Scientist: Here are the two chains we're discussing. The target is a VapC family toxin of a type II toxin-antitoxin system, from Sphingomonadaceae, possibly just one domain of it: MILVDTNVWSELARPEPAKAVLDWEAAQSPWLWLSTVVLAEWRAGAALMPQGDAREVLTRIIETVALAYQDRLLPFDEPCSRFYGLVLAEARAAGKPIQTADAMIAATARAHGMKVATRNANDFAGAGVELIDPWNP
The binder is a nanobody, numbered sequentially along the chain, and this is the starting baseline: QVQLQESGGGLVQAGGSLRLSCAASGITFSNAYLAWYRQTPGKQRERIAIIMFFGSTNYVDSVKGRFTISRDDAKNTMYLQMNSLIPEDTAVYYCNLRRNKPGERYDFWGRGTQVTVSS

Backbone model:
């Protein structure tokens, strides 16, 4: 089971996603999960765009994906909050700073025994999660 | 029972155009990954175009710019517009549907339609 980071969803939503990422997703699709933290980041990214066609298209894509993944949508809930503390403590002990949203995503993955798919493994360094790079699987 | 039915194949002169259709029954395209494959005798079946349920597409280099995949989920039908056809496009063309469900992978295939491009 794989929790998918925001940058992977953003690539898949491009008009022509990288072939490696699209092929990876097509192979793994039954085992992919969406985080409410990821969804929040993605929605925020769209909301911060200037008004226009690009924002409207992205918003529609995000909401289509959210509906399609409603049975595989993981909230940041009470069990996740316990792992959040562990993620921060372990990352600090390793001398590897982690952004709040990435720590919450890692905590969600750990609470459910999931891997994290991301373009940037360094964002999750020291978070105690197994990482997959869809660009180089 | 799920069925995928291709149509629109046939004989066409080089430089011509064809539009293939794939209609589904017994399943909806909702959350489905749709693709066109083709196969020539003695070769493995090749995916030439894919369309995601949210509209993103990808093509193999040999058809990029000439072929366009599209979907109409309300009609439960996928299309392949093939322009500037060349004899090397001669193949049996298959539609493919994959379901996006937790822990399940189902591939459904059409029976195929012959496309023949004459010089």
């Amino acid at each position: 089971m794989i929790l998918v980071d925001t940058n992977v969803w953003s690539e898949l939503a491009r008009p022509e996603p990288a072939k490696a990422v699209l092929d990876w997703e097509a192979a793994q699709s039954p085992w992919l999960w969406l985080s409410t933290v990821v969804l929040a980041e993605w929605r925020a990214g769209a909301a911060l765009m200037p008004q226009g066609d690009a924002r409207e298209v992205l918003t529609r894509i995000i909401e289509t994906v959210a509906l399609a993944y409603q049975d595989r949508l993981l909230p940041f809930d009470e069990p996740c909050s316990r792992f959040y503390g562990l993620v921060l403590a372990e990352a600090r002990a390793a001398g590897k700073p982690i952004q709040t949203a990435d720590a919450m995503i890692a905590a969600t993955a750990r609470a459910h025994g999931m891997k994290v798919a991301t373009r940037n493994a360094n964002d999750f360094a020291g978070a105690g999660v197994e990482l997959i790079d869809p660009w180089n699987p | 029972q799920v069925q995928l039915q291709e149509s629109g194949g046939g004989l066409v002169q080089a430089g011509g155009s064809l539009r293939l259709s794939c209609a589904a029954s017994g399943i909806t395209f909702s959350n489905a990954y749709l693709a066109w494959y083709r196969q020539t005798p003695g070769k493995q079946r090749e995916r030439i175009a894919i369309i995601m349920f949210f509209g993103s597409t990808n093509y193999v280099d040999s058809v990029k710019g000439r072929f366009t995949i599209s979907r109409d989920d309300a009609k439960n039908t996928m299309y392949l517009q093939m322009n500037s056809l060349i004899p090397e496009d001669t193949a049996v063309y298959y539609c493919n549907l994959r379901r996006n469900k937790p822990g399940e992978r189902y591939d459904f295939w059409g029976r195929g339609t012959q496309v023949t491009v004459s010089s």
Where does the binder sit?

Colleague: On a surface made of helices and the loops beside them. The helices supply target residues Leu12, Ala13, Lys19, Leu22, Glu25 to Ser29, Ile61, Thr64, Val65, Ala68 and Tyr69, and the loops add Arg14 to Pro17, Pro30, Trp31, Asp71 and Arg72. In the binder, CDR2 covers the greasy middle with Phe53 and Phe54, while CDR3 reaches Pro30 and Arg72. Keep in mind that both the structures and the verdicts on binding are computed, not measured.

Scientist: Take Phe53 in CDR2. If you tried arginine in place of Phe53 in the binder, what outcome for binding would you anticipate?

Colleague: A decline is predicted, so the baseline stays. Phe53 rests on the target's Thr64, Val65, Ala68 and Tyr69. The model can't place Arg53 with confidence. A likely reason is that arginine swaps an aromatic ring for a charged chain on a largely nonpolar patch.

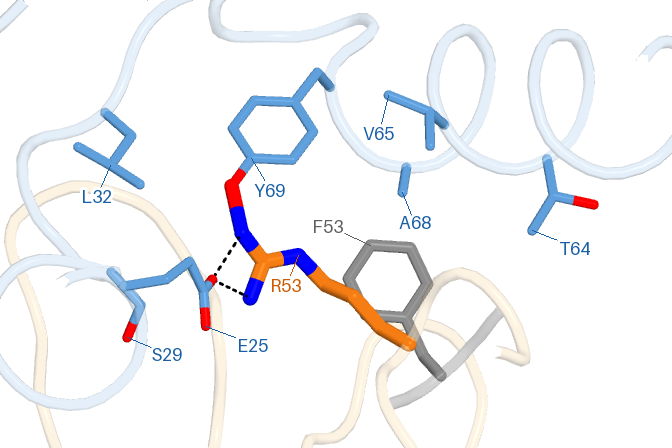
Arginine in place of Phe53, near target residues Thr64, Val65, Ala68 and Tyr69; the old side chain is gray, the new one orange and the target blue. The close-ups each come from a single predicted structure, whose polar contacts are dashed; the text follows the consensus of the predictions, so the two can differ.

Scientist: Next, a double mutant in CDR2: isoleucine in place of Ser56 and tryptophan in place of Asn58. Is the predicted binding lower or higher?

Colleague: Lower, by prediction, and neither swap is kept. The Ser56 side chain hydrogen-bonds to the backbone of target Leu12 and Arg14 and touches Pro17. The Asn58 side chain bonds to the backbone of Pro17 and rests on Leu22. Neither new side chain gets a trustworthy position. Losing those polar contacts may matter, but the pair can't show which swap is responsible.

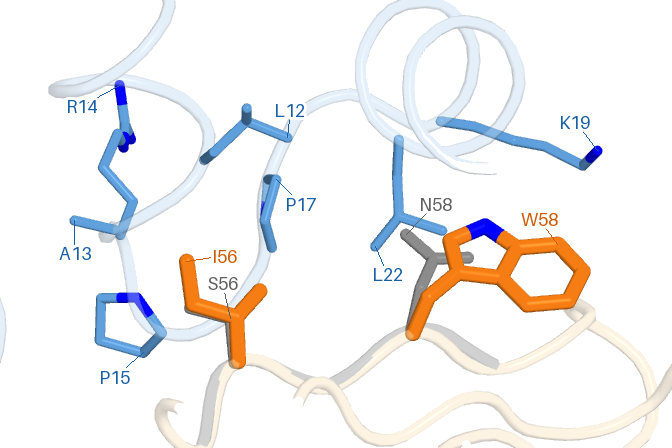
Isoleucine in place of Ser56 and tryptophan in place of Asn58, laid onto the earlier design's pose, near target residues Leu12, Arg14, Pro17 and Leu22.

Scientist: Now a triple mutant: asparagine in place of Tyr33 in CDR1, tryptophan in place of Asn58 in CDR2, and arginine in place of Lys101 in CDR3. In terms of binding, is it an improvement or a regression over the baseline?

Colleague: An improvement, according to the predictions, and all three swaps carry forward. Tyr33 had a hydrogen bond to target Glu25 and contact with Ser29; Asn33 only grazes Glu25. Trp58 gives up the bond to Pro17 but lies on Lys19 and Leu22. Position 101 is marginal before and after. Ser56 also gains a side-chain bond to the backbone of Ala13. The broad tryptophan surface is a plausible contributor, though the three swaps aren't separated.

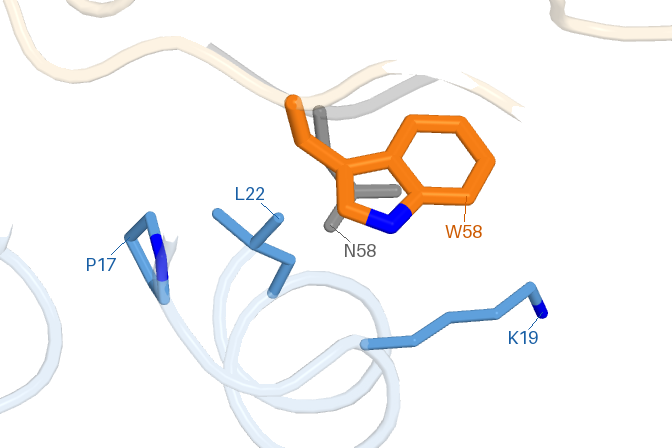
Tryptophan in place of Asn58, near target residues Pro17, Lys19 and Leu22.

Scientist: Staying in CDR2, take tyrosine in place of both Phe53 and Phe54, plus glycine in place of Thr57. Would that be a stronger or a weaker candidate for binding the target?

Colleague: Much weaker, the model suggests, and the baseline holds. Phe53 covers Thr64, Val65 and Ala68, Phe54 covers Leu12, Ala13, Ile61 and Val65, and Thr57 pairs backbone to backbone with Pro15. None of the replacements is placed reliably. Tyrosine keeps the ring but adds a polar hydroxyl, which may suit these mostly nonpolar surroundings poorly. The share of each swap is unknown.

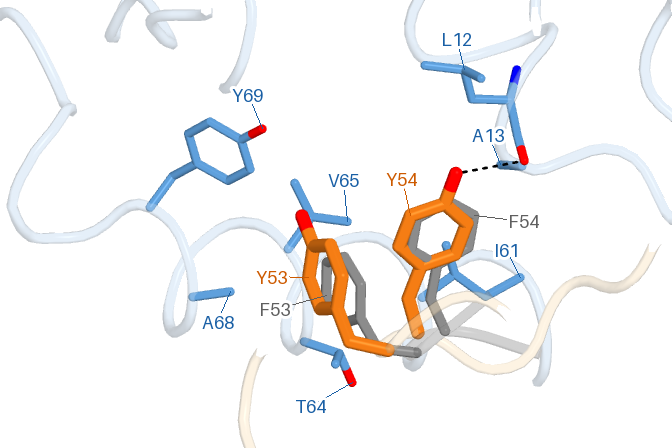
Tyrosine in place of Phe53 and Phe54, near target residues Leu12, Ala13, Ile61, Thr64, Val65 and Ala68.

Scientist: What about tryptophan in place of Ser56, on its own? Would the binder bind better or worse?

Colleague: Far worse, in the predictions, so Ser56 remains. In the current baseline its side chain bonds to the backbone of Leu12, Ala13 and Arg14 and sits against Pro17. Trp56 finds no dependable position there. Size is the simplest explanation: tryptophan is far bulkier than serine and can't replace all of those polar contacts.

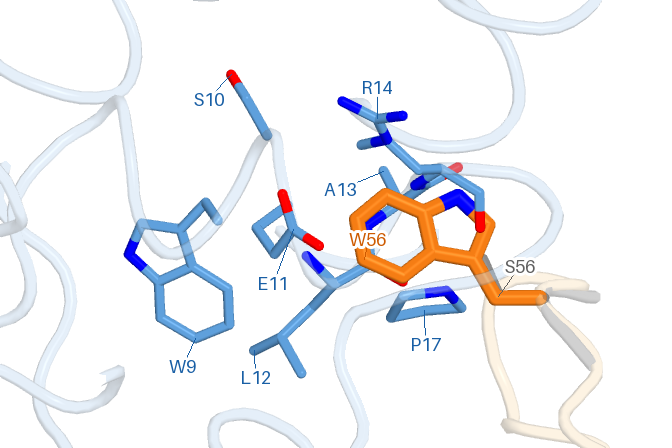
Tryptophan in place of Ser56, laid onto the earlier design's pose, near target residues Leu12, Ala13, Arg14 and Pro17.

Scientist: Consider lysine in place of Phe53, asparagine in place of Thr57, and leucine in place of Gly103 in CDR3. How is the thermodynamic favourability of binding affected?

Colleague: It's expected to go down steeply, and nothing is carried over. Phe53 loses its place on Thr64, Val65 and Ala68 to a charged side chain. Thr57 and Gly103 make backbone-to-backbone bonds, with Pro15 and Pro30 respectively. All three new residues are left without a confident placement. Lysine's charge on a largely greasy patch is a reasonable suspect, but the swaps came together.

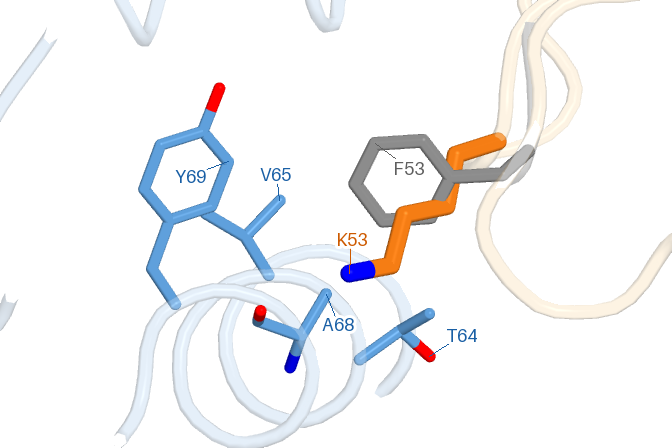
Lysine in place of Phe53, laid onto the earlier design's pose, near target residues Thr64, Val65, Ala68 and Tyr69.

Scientist: Thr57 on its own, then. If you tried aspartate in place of Thr57 in the binder, what outcome for binding would you anticipate?

Colleague: A decline, by prediction; threonine stays. The known contact is the backbone pairing with target Pro15, and the model is unsure where Asp57 goes. Aspartate still has a backbone, so losing the threonine side chain doesn't by itself explain the result. The new negative charge may be unwelcome, but the contacts don't settle it.

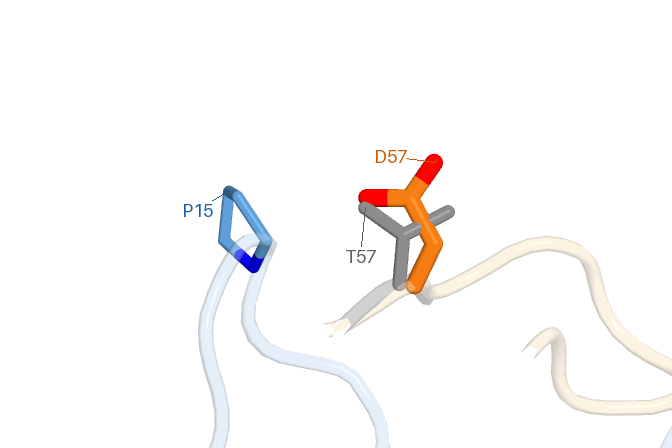
Aspartate in place of Thr57, near target residue Pro15.

Scientist: Here's a greasy option at position 53: isoleucine in place of Phe53, with nothing else changed. Is predicted binding lower or higher?

Colleague: Much lower, so the baseline keeps Phe53. The phenylalanine spans Thr64, Val65 and Ala68, whereas Ile53 has no reliable pose. Isoleucine is nonpolar too, so greasiness alone seems not to be enough. The ring's size and flat shape probably count.

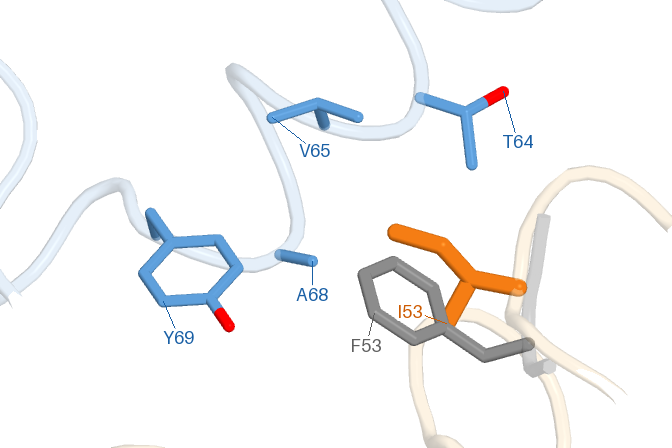
Isoleucine in place of Phe53, near target residues Thr64, Val65, Ala68 and Tyr69.

Scientist: Another triple: tyrosine in place of Phe54, histidine in place of Trp58, and phenylalanine in place of Gly103. Is this mutant an improvement or a regression over the baseline?

Colleague: A large regression, as modelled, and it's set aside. Phe54 sits among Leu12, Ala13, Ile61 and Val65, Trp58 lies on Lys19 and Leu22, and Gly103 pairs with the backbone of Pro30. The model commits to no position for any replacement. Histidine is smaller and more polar than tryptophan, which may cost contact, but no single swap can be blamed.

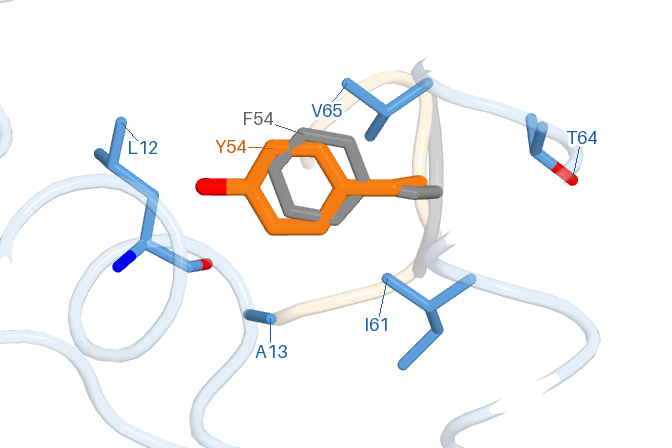
Tyrosine in place of Phe54, laid onto the earlier design's pose, near target residues Leu12, Ala13, Ile61, Thr64 and Val65.

Scientist: Try phenylalanine in place of Trp58, with tryptophan in place of Glu104 and glutamine in place of Arg105, both in CDR3. Would it be a stronger or a weaker candidate?

Colleague: Neither; it's predicted to be about equivalent, so the baseline is unchanged. Phe58 still covers Lys19 and Leu22, as another large aromatic plausibly could. Arg105 had side-chain bonds to the backbone of Ala26 and Ala27, and Gln105 makes no lasting contact. Nor does Trp104, where Glu104 only brushed Pro30. Elsewhere, Arg101 gains a salt bridge with Asp71, while Met52 loses Leu22. Gains and losses may roughly cancel.

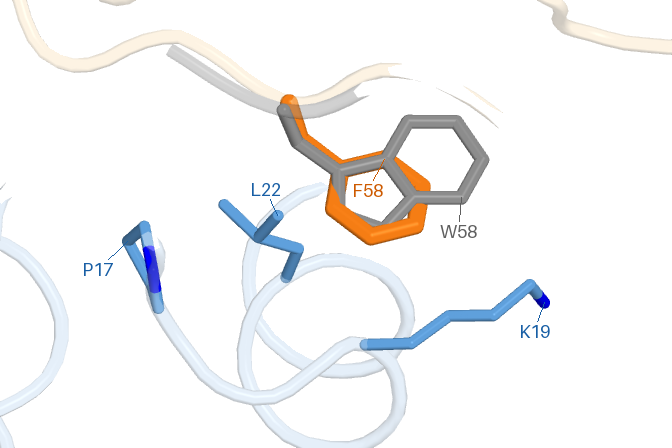
Phenylalanine in place of Trp58, near target residues Pro17, Lys19 and Leu22.

Scientist: Back in CDR2, take tyrosine in place of Ile50 and serine in place of Met52. Would the binder bind better or worse?

Colleague: Far worse, apparently, on the model's reckoning, and both originals stay. Ile50 makes slight contact with target Leu22, and Met52 sits more firmly against it. Neither replacement is positioned with any certainty. Serine is small and polar, so it probably gives Leu22 little to hold, though the effect of Tyr50 can't be separated.

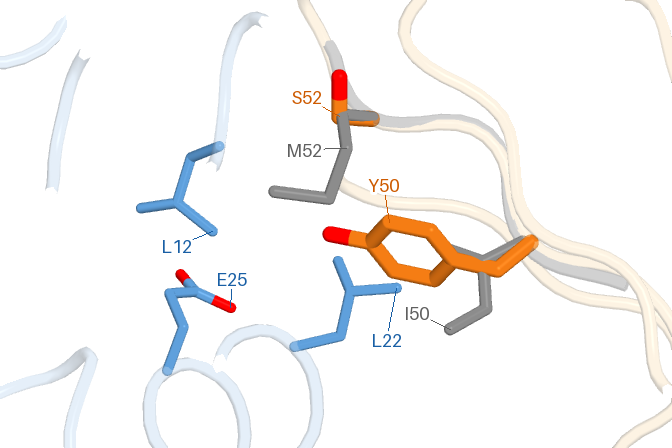
Tyrosine in place of Ile50 and serine in place of Met52, laid onto the earlier design's pose, near target residues Leu12, Leu22 and Glu25.

Scientist: Now isoleucine in place of Ser56, as a single swap on the current baseline. How is the favourability of binding affected?

Colleague: It goes up by a large margin, in the predictions, and Ile56 joins the baseline. Serine's bonds to the backbone of Leu12, Ala13 and Arg14 disappear, and Ile56 instead nestles against Ala13, Pro17 and Ile61. A mid-sized greasy side chain seems to suit these nonpolar neighbours. CDR3 shifts too: Pro102 and Tyr106 now touch Pro30, while Gly103 loses its bond there. The same swap was in the losing pair with Trp58, before Asn33 and Arg101 were present, and the contacts don't explain that difference.

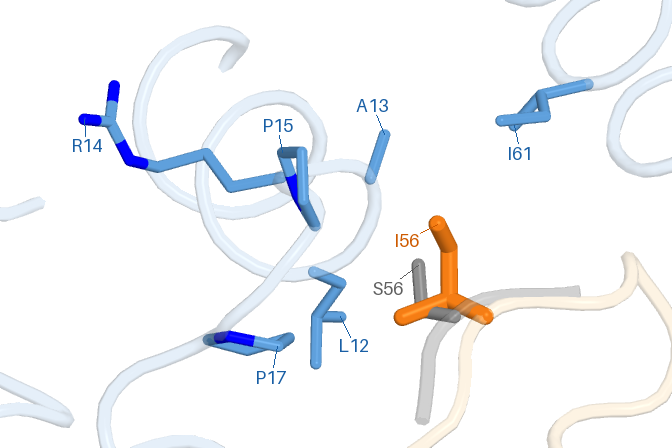
Isoleucine in place of Ser56, near target residues Leu12, Ala13, Arg14, Pro17 and Ile61.

Scientist: Next, isoleucine in place of Ser30 in CDR1 with serine in place of Asn100 in CDR3. What outcome for binding would you anticipate?

Colleague: An improvement, as computed, and both swaps are carried forward. Residue 30 has no steady contact with the target before or after. Asn100 had a backbone bond to Arg72; Ser100 sits on Ser29 and Pro30 instead. Gly103 regains its backbone pairing with Pro30, and Arg105 its side-chain bond to the backbone of Ala26. Phe53 loses Tyr69, however. The smaller serine may let CDR3 settle closer, but Ile30's part is unresolved.

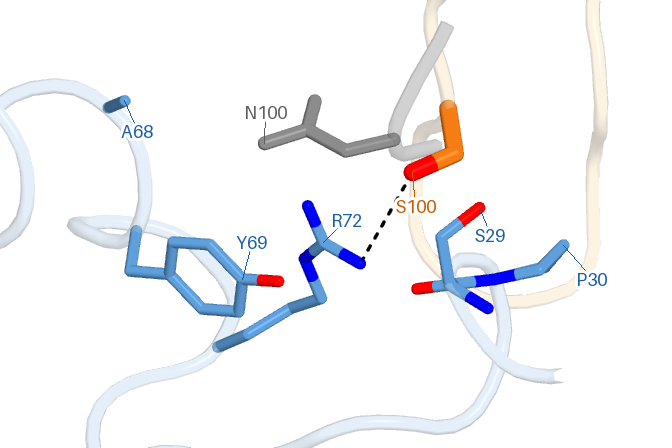
Serine in place of Asn100, near target residues Ser29, Pro30 and Arg72.

Scientist: Let's return to isoleucine in place of Phe53, this time with proline in place of Glu104. Is predicted binding lower or higher?

Colleague: Much lower, so neither is adopted. Phe53 again gives up Thr64, Val65 and Ala68 for an isoleucine with no clear placement, and Pro104 is equally uncertain. Losing the aromatic ring is the likely problem, in line with the earlier single swap. What proline adds can't be told.

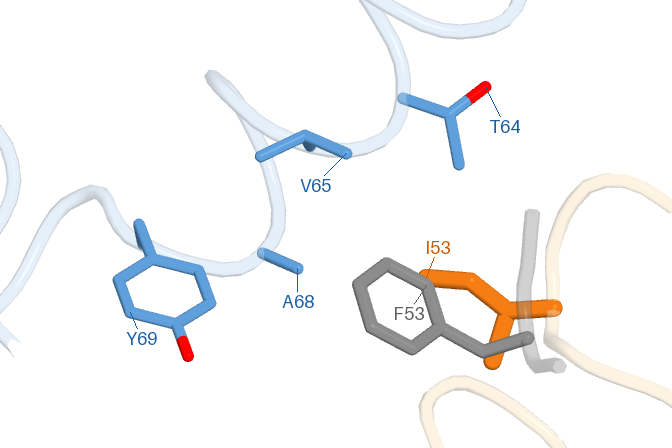
Isoleucine in place of Phe53, laid onto the earlier design's pose, near target residues Thr64, Val65, Ala68 and Tyr69.

Scientist: And a gentle one: aspartate in place of Glu104. Improvement or regression over the baseline?

Colleague: A regression, by prediction, and glutamate stays. Both residues carry a negative charge, and both make only fleeting contact with Pro30. Aspartate is one carbon shorter, but the contacts offer no real explanation for the drop.

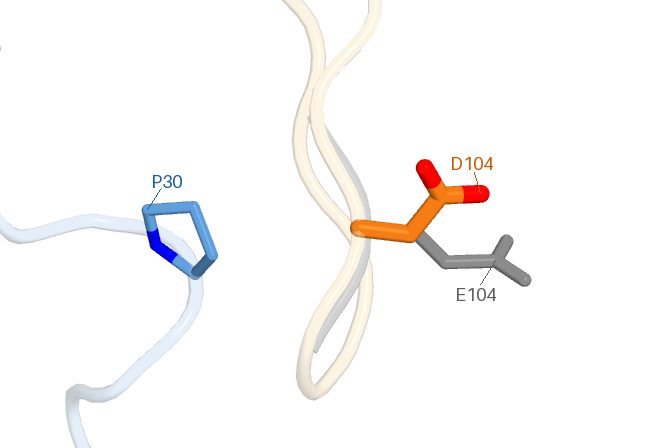
Aspartate in place of Glu104, near target residue Pro30.

Scientist: Consider tyrosine in place of Phe54, glutamate in place of Ser100, and glutamine in place of Arg101. Stronger or weaker candidate?

Colleague: Much weaker, it seems from the modelling, and the baseline stands. Tyr54 keeps Leu12, Ile61, Thr64 and Val65 and even adds a side-chain bond to the backbone of Leu12, so lost packing there isn't the explanation. Glu100 bonds to Ser29 but leaves Pro30 and sits near Glu25, another negative charge. That repulsion may hurt, though the three swaps can't be separated. Pro102 also loses Asp71.

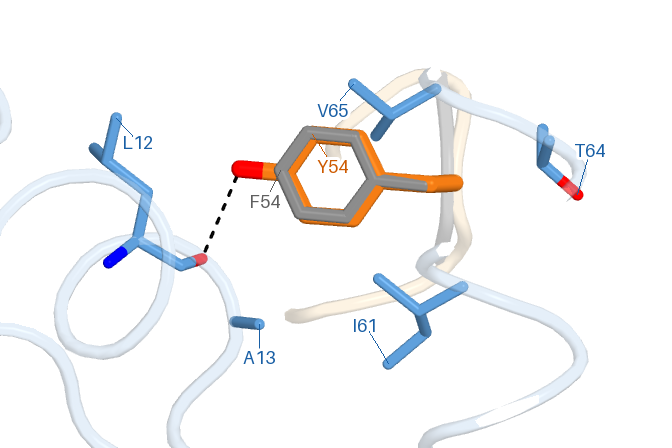
Tyrosine in place of Phe54, near target residues Leu12, Ala13, Ile61, Thr64 and Val65.

Scientist: So which design comes out on top overall?

Colleague: The one with Ile30, Asn33, Ile56, Trp58, Ser100 and Arg101. It's predicted to be far better than the start, with a confidently modelled interface. Its sequence: QVQLQESGGGLVQAGGSLRLSCAASGITFINANLAWYRQTPGKQRERIAIIMFFGITWYVDSVKGRFTISRDDAKNTMYLQMNSLIPEDTAVYYCNLRRSRPGERYDFWGRGTQVTVSS

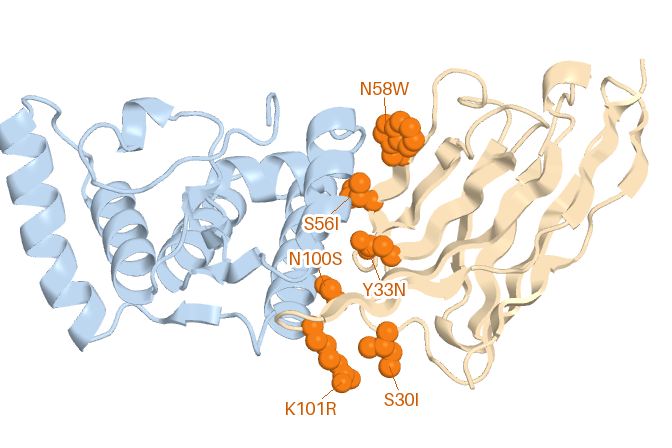
The whole final complex, target pale blue and binder pale orange, with the side chains that differ from the start shown as orange spheres.

Scientist: What does this target want from a binder, then?

Colleague: The predictions favor a greasy, well-fitted CDR2. Position 53 wants phenylalanine over Thr64, Val65 and Ala68: arginine and isoleucine each fail alone, and lysine and tyrosine fail in company. Phe54 is also best kept, although tyrosine was only tried alongside other swaps. Position 56 favors a mid-sized nonpolar side chain against Ala13, Pro17 and Ile61, and tryptophan looks too big. That benefit may depend on the rest of the design, given the early losing pair. At 58, a large aromatic over Lys19 and Leu22 looks suitable, with tryptophan in the best design and phenylalanine holding level in a combination.

Scientist: And outside that patch?

Colleague: In CDR3, a small serine at 100 fits beside Ser29 and Pro30, while glutamate there risks repulsion from Glu25. Gly103 is worth keeping for its backbone pairing with Pro30, though its replacements never appeared alone. Keep Thr57 and Glu104 as well: aspartate alone is predicted to hurt at either, for reasons the contacts leave open. Arg47, in the framework, forms a salt bridge with Asp23 and was never varied, so its importance is untested. Above all, avoid putting charge on the greasy patch, or assuming that any nonpolar side chain will do there.